# Editing a nanobody against a Secretin/TonB domain protein

The target is a Secretin/TonB short N-terminal domain-containing protein from Halomonadaceae.

Target sequence: MTAHTRPCAILLIAALMTGGCSATTSHAPAAPQGACDRVADYAIPAQRFDETAQQLAHATGCFIRTDLSRTGAIPVQPVTGTMSLRQALERALQGTGLSITDHRPDTLTVY

Starting nanobody, numbered sequentially along the chain: QVQLQESGGGLVQPGGSLRLSCAASGFTFSNYWMSWVRQAPGEGREWVSDISPSGSLTFYADSVKGRFTIARDNVKNTLYLLMDSLKSDDTAVYYCARREGDVGPSDEGYDHWGQGTQVTVSS

This is the structural model for those sequences.
């Protein structure tokens, strides 16, 4: 009955994924673009990686690709303060042996 | 062998409520993030909700926040989705899924899926 609101409204999300500018396909960090560079205010205690990663991802819409069976239970550092998700993730991973192995505007990979 | 079996779907009027269940077996249920993901006719999958292994952390898609509640019973190895204030846009097959990979509001990163249960909200 209702032709409700099925607008394709945010199909431009693919454009966000590409980042569009040379900074997203090159290693020039001067133009952060996309969800993984959104700034948020965090107060995340020291806890399991899977818990911190979910909180970061849901705060920004940045996807964090990983292998939860290997990484999920690893304790990570607390994240407190206002920073980008990328900065927050780097801080959480200090001392853990995990690293960000791929950097995309909307997706970070951790192993 | 890992098995996930959804139940509780059906036909409901707008504004109505349903409770979906997902019986899990063949793995240590309490060790996994579990999710509900839905697929409307002719559309891609849409992530609905996540719940942590202990049940202490929950996340919801904006489209369902405040109306749906995810829960789990780790003694009975059962995942739940309590759906209130249902709208026609909620019509979909709802899947229980075990998360293994990507985190966040992603419809990817699942290694096991149930067969799905149909929810139809009549207009």
């Amino acid at each position: 009955m209702t032709a409700h609101t099925r607008p394709c409204a945010i199909l431009l999300i693919a454009a966000l994924m590409t980042g569009g500018c040379s900074a997203t396909t090159s290693h020039a960090p001067a133009a952060p673009q996309g969800a993984c560079d959104r700034v948020a205010d965090y107060a995340i205690p020291a806890q399991r990686f899977d818990e911190t990663a979910q909180q970061l991802a849901h705060a920004t819409g940045c996807f964090i690709r990983t292998d939860l069976s290997r990484t999920g239970a690893i304790p990570v550092q607390p994240v407190t303060g206002t920073m980008s998700l990328r900065q927050a993730l780097e801080r959480a991973l200090q001392g853990t042996g995990l690293s960000i192995t791929d950097h995309r505007p909307d997706t970070l990979t951790v192993y | 062998q890992v098995q996930l079996q959804e139940s509780g779907g059906g036909l409901v009027q707008p504004g109505g409520s349903l409770r979906l269940s997902c019986a899990a077996s063949g793995f240590t249920f309490s060790n996994y993030w579990m999710s509900w993901v839905r697929q409307a006719p002719g559309e891609g999958r849409e992530w609905v909700s996540d719940i942590s292994p202990s049940g202490s952390l929950t996340f919801y898609a904006d489209s369902v926040k405040g109306r749906f509640t995810i829960a789990r019973d780790n003694v009975k190895n059962t995942l739940y989705l309590l759906m209130d204030s249902l709208k026609s846009d909620d019509t979909a097959v709802y899947y229980c899924a075990r998360r293994e990979g990507d985190v966040g509001p992603s419809d990817e990163g699942y290694d096991h899926w149930g067969q799905g249960t149909q929810v139809t909200v009549s207009s």

All structures and binding effects described here come from computation rather than measurement.

Round 1. V103->I, in the binder's CDR3, is predicted to be very damaging. Like valine, isoleucine touches target A53, Q54, I64 and L68 and forms a backbone hydrogen bond with I64. Binder L57 even gains contact with target Q55, so the contacts do not explain the loss.

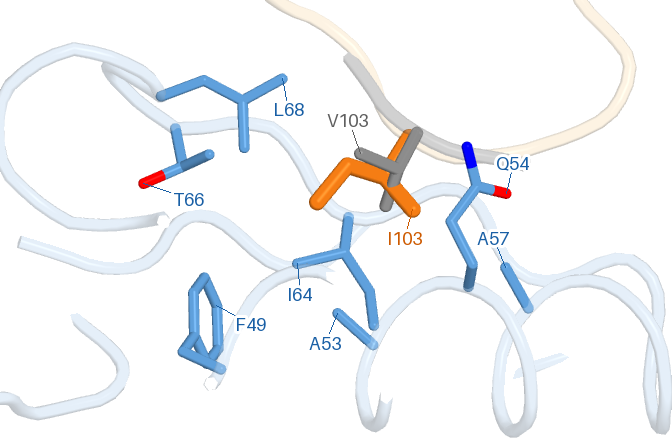
V103->I among target A53, Q54, I64 and L68, with the old side chain gray, the new one orange and target residues blue. The close-ups each come from a single predicted structure, whose polar contacts are dashed; the text goes by what most predictions agree on, which may be fewer bonds.

Round 2. In CDR1, W33->G is expected to reduce affinity sharply. The tryptophan hydrogen-bonds to target D50 and lies against D50, E51 and Q54. With glycine, the nanobody cannot be placed reliably, which suggests that the large ring is an anchor.

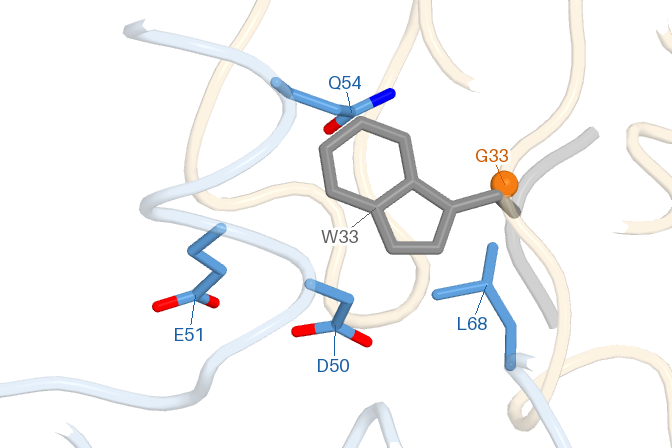
W33->G beside target D50, E51 and Q54.

Round 3. The CDR3 edit D102->L is predicted to be advantageous and becomes the baseline. Leucine gives up aspartate's salt bridge with target R65 but still touches that residue and also reaches target F63. Binder G101 gains a backbone hydrogen bond with target T66. Covering this strand with a nonpolar side chain seems worth more than pairing charges.

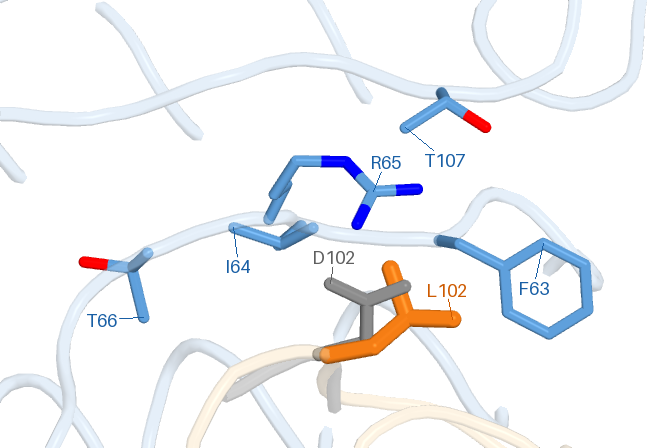
D102->L with target F63, R65 and T66.

Round 4. With D50->R in its CDR2, the nanobody is far less likely to bind, by the model. The binder's aspartate hydrogen-bonds to target H58, whereas the arginine variant has no dependable binding position. A long, positive side chain probably cannot stand in for the short acceptor.

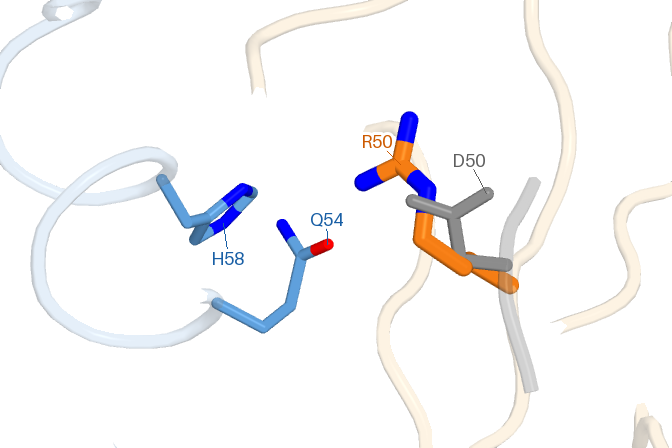
Binder D50->R near target Q54 and H58.

Round 5. V103->W is predicted to be very harmful. Tryptophan reaches target D50 and T66 but leaves A53. Binder R99 loses target L68, and binder E100 loses hydrogen bonds to the backbone of target L68 and S69. The bulky ring may be displacing the neighboring stretch of CDR3.

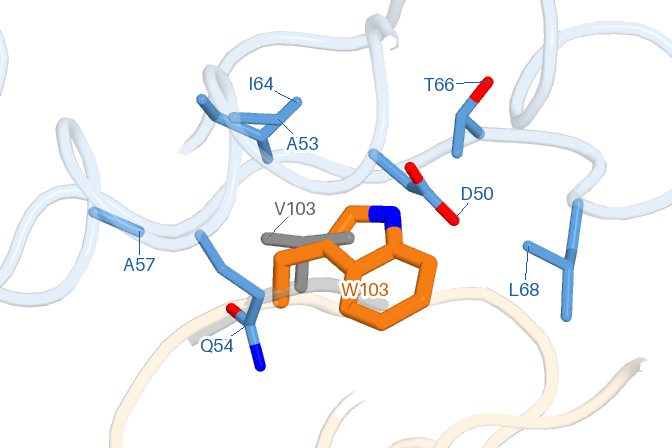
V103->W among target D50, A53, Q54, I64, T66 and L68.

Round 6. L102->R is expected to reduce affinity greatly. Arginine keeps leucine's contact with target F63 but not with R65, plausibly because the positive charges repel. Binder P105 also parts from target F63, and binder E100 loses its bond to the backbone of target S69.

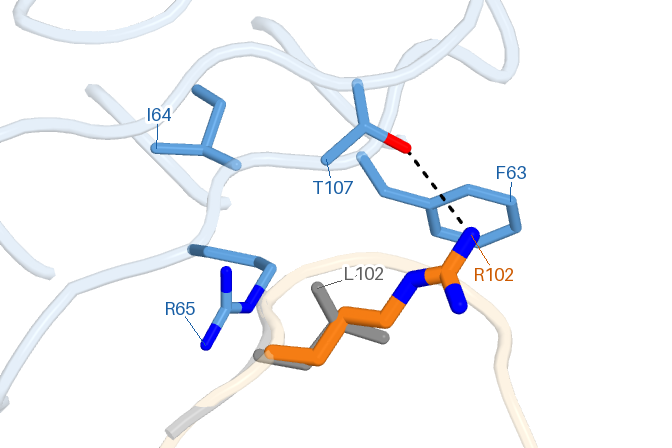
L102->R beside target F63 and R65.

Round 7. Shortening a CDR3 side chain with E100->D is predicted to be damaging. Glutamate, though close to the like-charged target D67, hydrogen-bonds to target S69 and pairs backbones with L68. Aspartate only grazes L68, and binder R99 and P105 lose target L68 and F63, respectively. The shorter acid may hold its charge in a less comfortable spot.

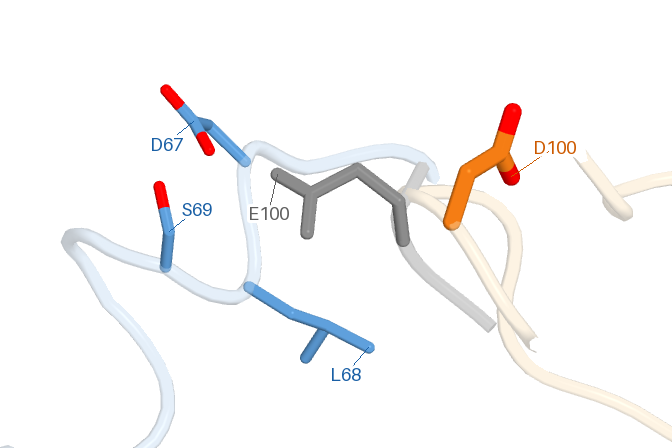
E100->D with target D67, L68 and S69.

Round 8. By the model, F59->M in CDR2 makes binding much less likely. Phenylalanine spans Q54, Q55 and H58 on the target helix, while methionine misses Q55. Binder W33 also loses target E51. New contacts elsewhere, including hydrogen bonds to target Q54, apparently cannot make up for the flat ring.

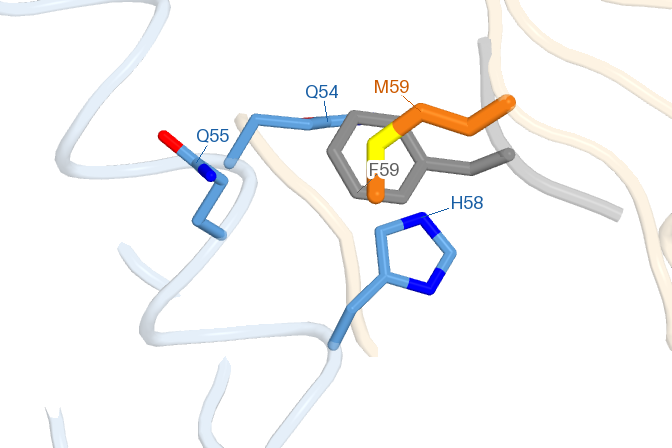
F59->M against target Q54, Q55 and H58.

Round 9. S106->W, further along CDR3, is predicted to be highly damaging. Both side chains touch target F63, but with tryptophan present, binder P105 no longer does. Binder E100 gains a hydrogen bond to the backbone of target L68, yet crowding around the new ring may outweigh it.

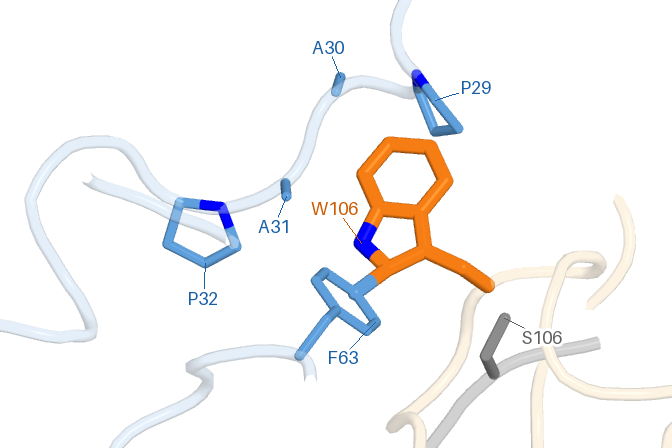
S106->W with target F63 and P29 through P32.

Round 10. A steep drop in affinity is expected from F59->N. Of phenylalanine's partners, the small, polar asparagine retains only target H58. Binder W33 loses target E51 and binder R99 loses target L68, suggesting that the ring helps seat the wider interface.

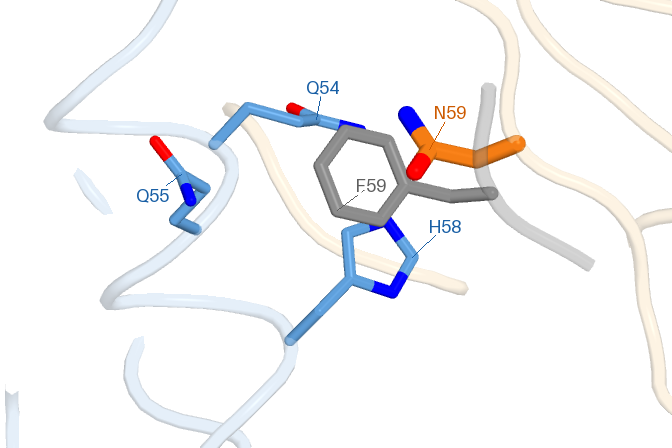
F59->N against target Q54, Q55 and H58.

Round 11. R99->L, near the start of CDR3, is predicted to be helpful and joins D102->L in the baseline. Both residues rest against target L68, but leucine is probably the better match for that nonpolar partner. Binder E100 gains a hydrogen bond to the backbone of target L68, while binder G104 loses its bond to target Q54.

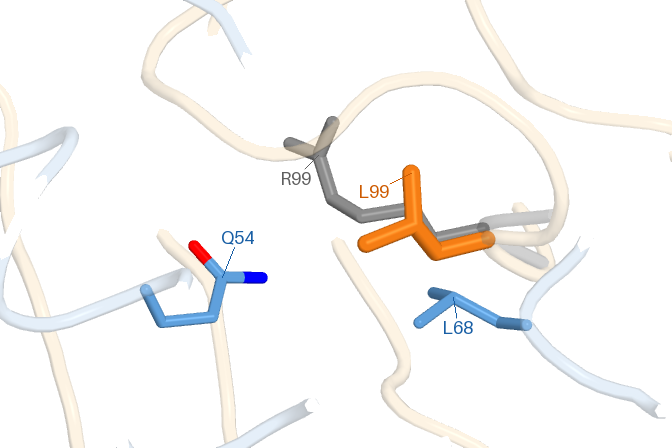
R99->L near target Q54 and L68.

Round 12. S106->D is expected to reduce affinity. Aspartate preserves serine's contact with target F63, but binder E100 loses hydrogen bonds to target L68 and S69. A charge beside the aromatic ring may be unfavorable enough to shift the loop.

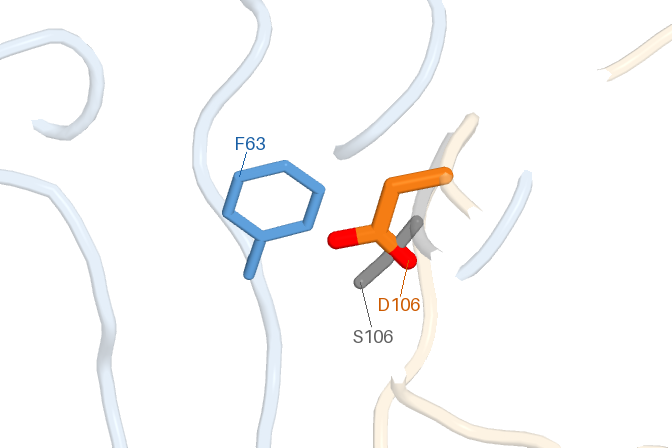
S106->D beside target F63.

Round 13. W33->Y leaves the nanobody far less likely to bind, by the model. No reliable bound arrangement emerges. Although aromatic, tyrosine presumably lacks the shape to reproduce tryptophan's hydrogen bond to target D50 together with its coverage of target E51 and Q54.

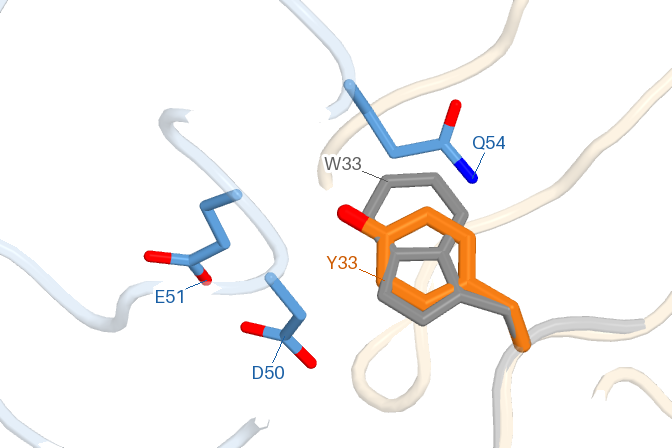
W33->Y, laid onto the earlier design's pose, with target D50, E51 and Q54.

Round 14. F59->L is predicted to be very harmful. Leucine holds target Q54 and Q55 but misses H58. Binder L99 loses target L68, and binder E100 loses its backbone pairing there. Taken with methionine and asparagine, this points to a need for the ring's breadth, beyond hydrophobicity alone.

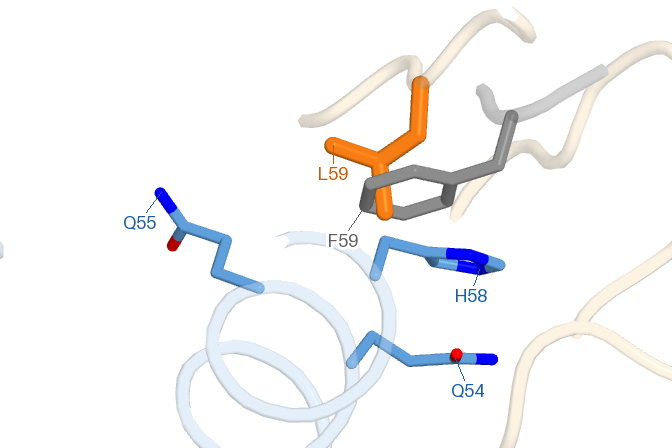
F59->L against target Q54, Q55 and H58.

Round 15. E100->N is predicted to be tolerated, with no clear change, so the baseline keeps glutamate. Asparagine turns the like-charge encounter with target D67 into a hydrogen bond and retains the bonds to the backbone of target L68 and S69. It gives up glutamate's other contacts with S69, which may cancel the benefit.

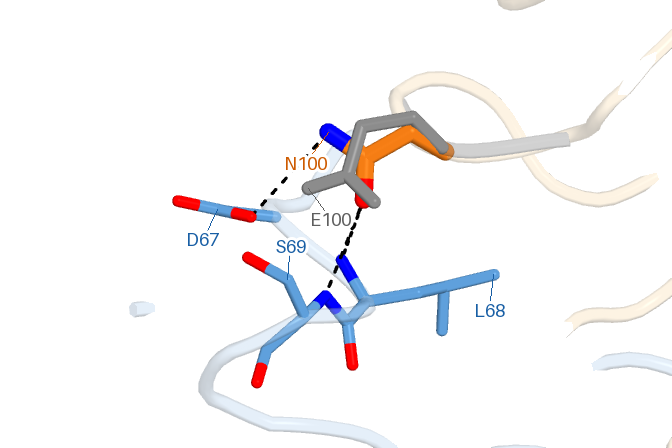
E100->N with target D67, L68 and S69.

Round 16. V103->L is expected to enhance affinity and is carried into the baseline. Leucine meets the same target residues as valine, A53, Q54, I64 and L68, and keeps the backbone bond to I64. Binder G104 regains its bond to target Q54, while binder E100 loses one to target S69. Leucine branches further from the backbone than isoleucine, which may let it fill this hollow without strain.

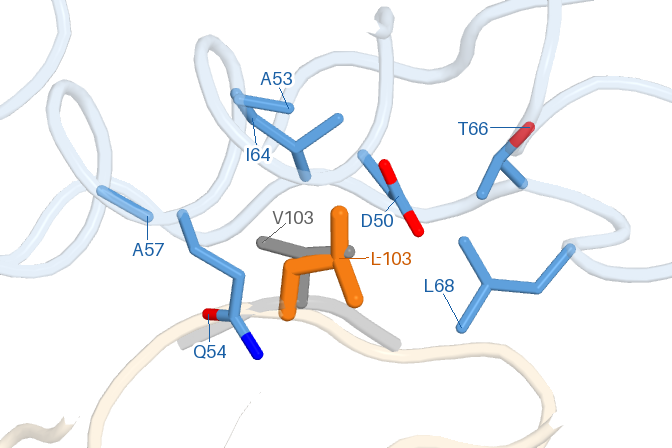
V103->L among target A53, Q54, I64 and L68.

Round 17. For S106->Y, the predicted effect is severely damaging. Tyrosine touches target F63 just as serine does, and the unchanged contacts offer no explanation. Alongside tryptophan and aspartate, it suggests a preference for a small, uncharged residue here.

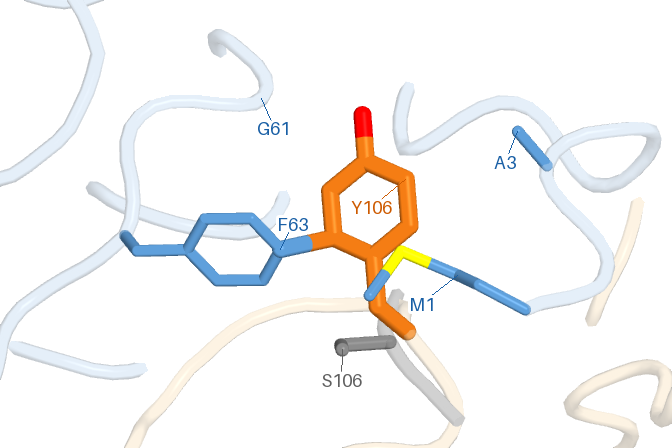
S106->Y, with the old binder laid onto the new pose, near target M1, A3, G61 and F63.

Round 18. L103->F is expected to reduce affinity substantially. Phenylalanine adds target D50 and T66 to leucine's contacts, but binder L99 loses target L68, and binder E100 loses its backbone pairing with it. As with tryptophan, an aromatic ring here seems to pry the nearby loop away.

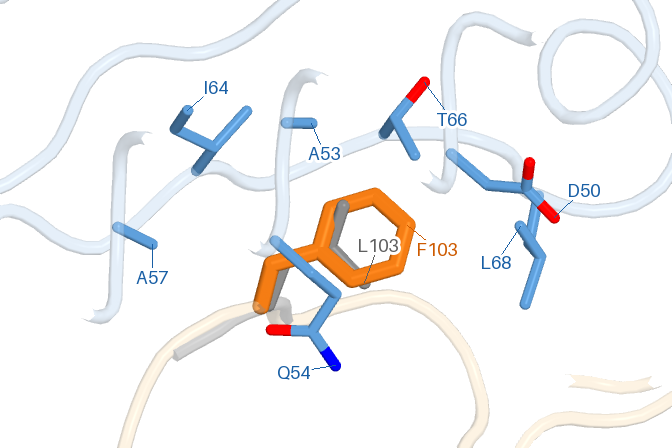
L103->F among target D50, A53, Q54, I64, T66 and L68.

Round 19. The binder's CDR2 edit S54->D is predicted to be harmless but brings no clear gain, and the baseline stays. Serine has no consistent target contact. Aspartate lands near the negative target E51, perhaps too far out at the rim for repulsion to matter.

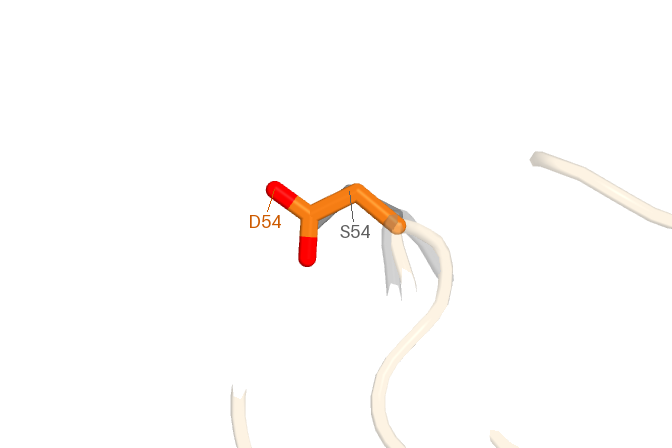
Binder S54->D, with no target residue close enough to be drawn.

The best design combines R99->L/D102->L/V103->L. By the model, it is far more likely to bind than the starting nanobody, and its interface is predicted with confidence.

Final sequence: QVQLQESGGGLVQPGGSLRLSCAASGFTFSNYWMSWVRQAPGEGREWVSDISPSGSLTFYADSVKGRFTIARDNVKNTLYLLMDSLKSDDTAVYYCARLEGLLGPSDEGYDHWGQGTQVTVSS

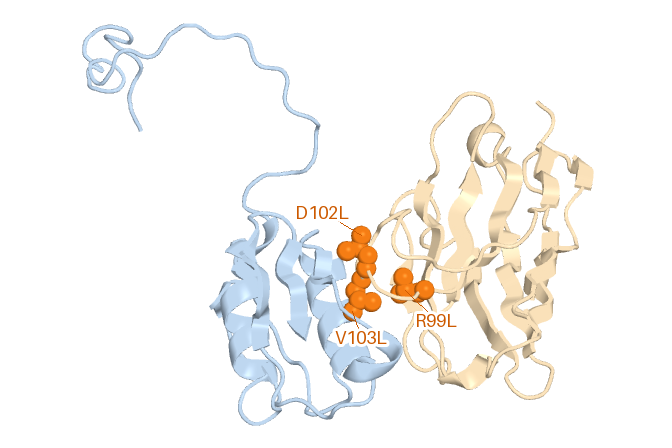
The final complex, with the target pale blue, the binder pale orange and the side chains of R99->L/D102->L/V103->L as orange spheres.

Against this target, the predictions favor a CDR3 that combines medium-sized nonpolar side chains with backbone hydrogen bonds to target I64, T66 and L68. Leucine suits binder position 99 against target L68, position 102 over target F63 and R65, and position 103 among target A53, Q54, I64 and L68. Shape matters at 103, where isoleucine and the aromatic rings fare badly, even though the rings reach additional residues.

Along the target helix, the predictions favor keeping binder W33 and F59 as broad aromatic surfaces and binder D50 as the hydrogen-bond partner of target H58. Binder position 100 accepts glutamate or asparagine, position 54 accepts serine or aspartate, and position 106 does best as a small, neutral serine. The edits to avoid, by the model, are smaller residues at binder positions 33 or 59, arginine at 50 or 102, aspartate at 100 or 106, and bulky rings at 103 or 106.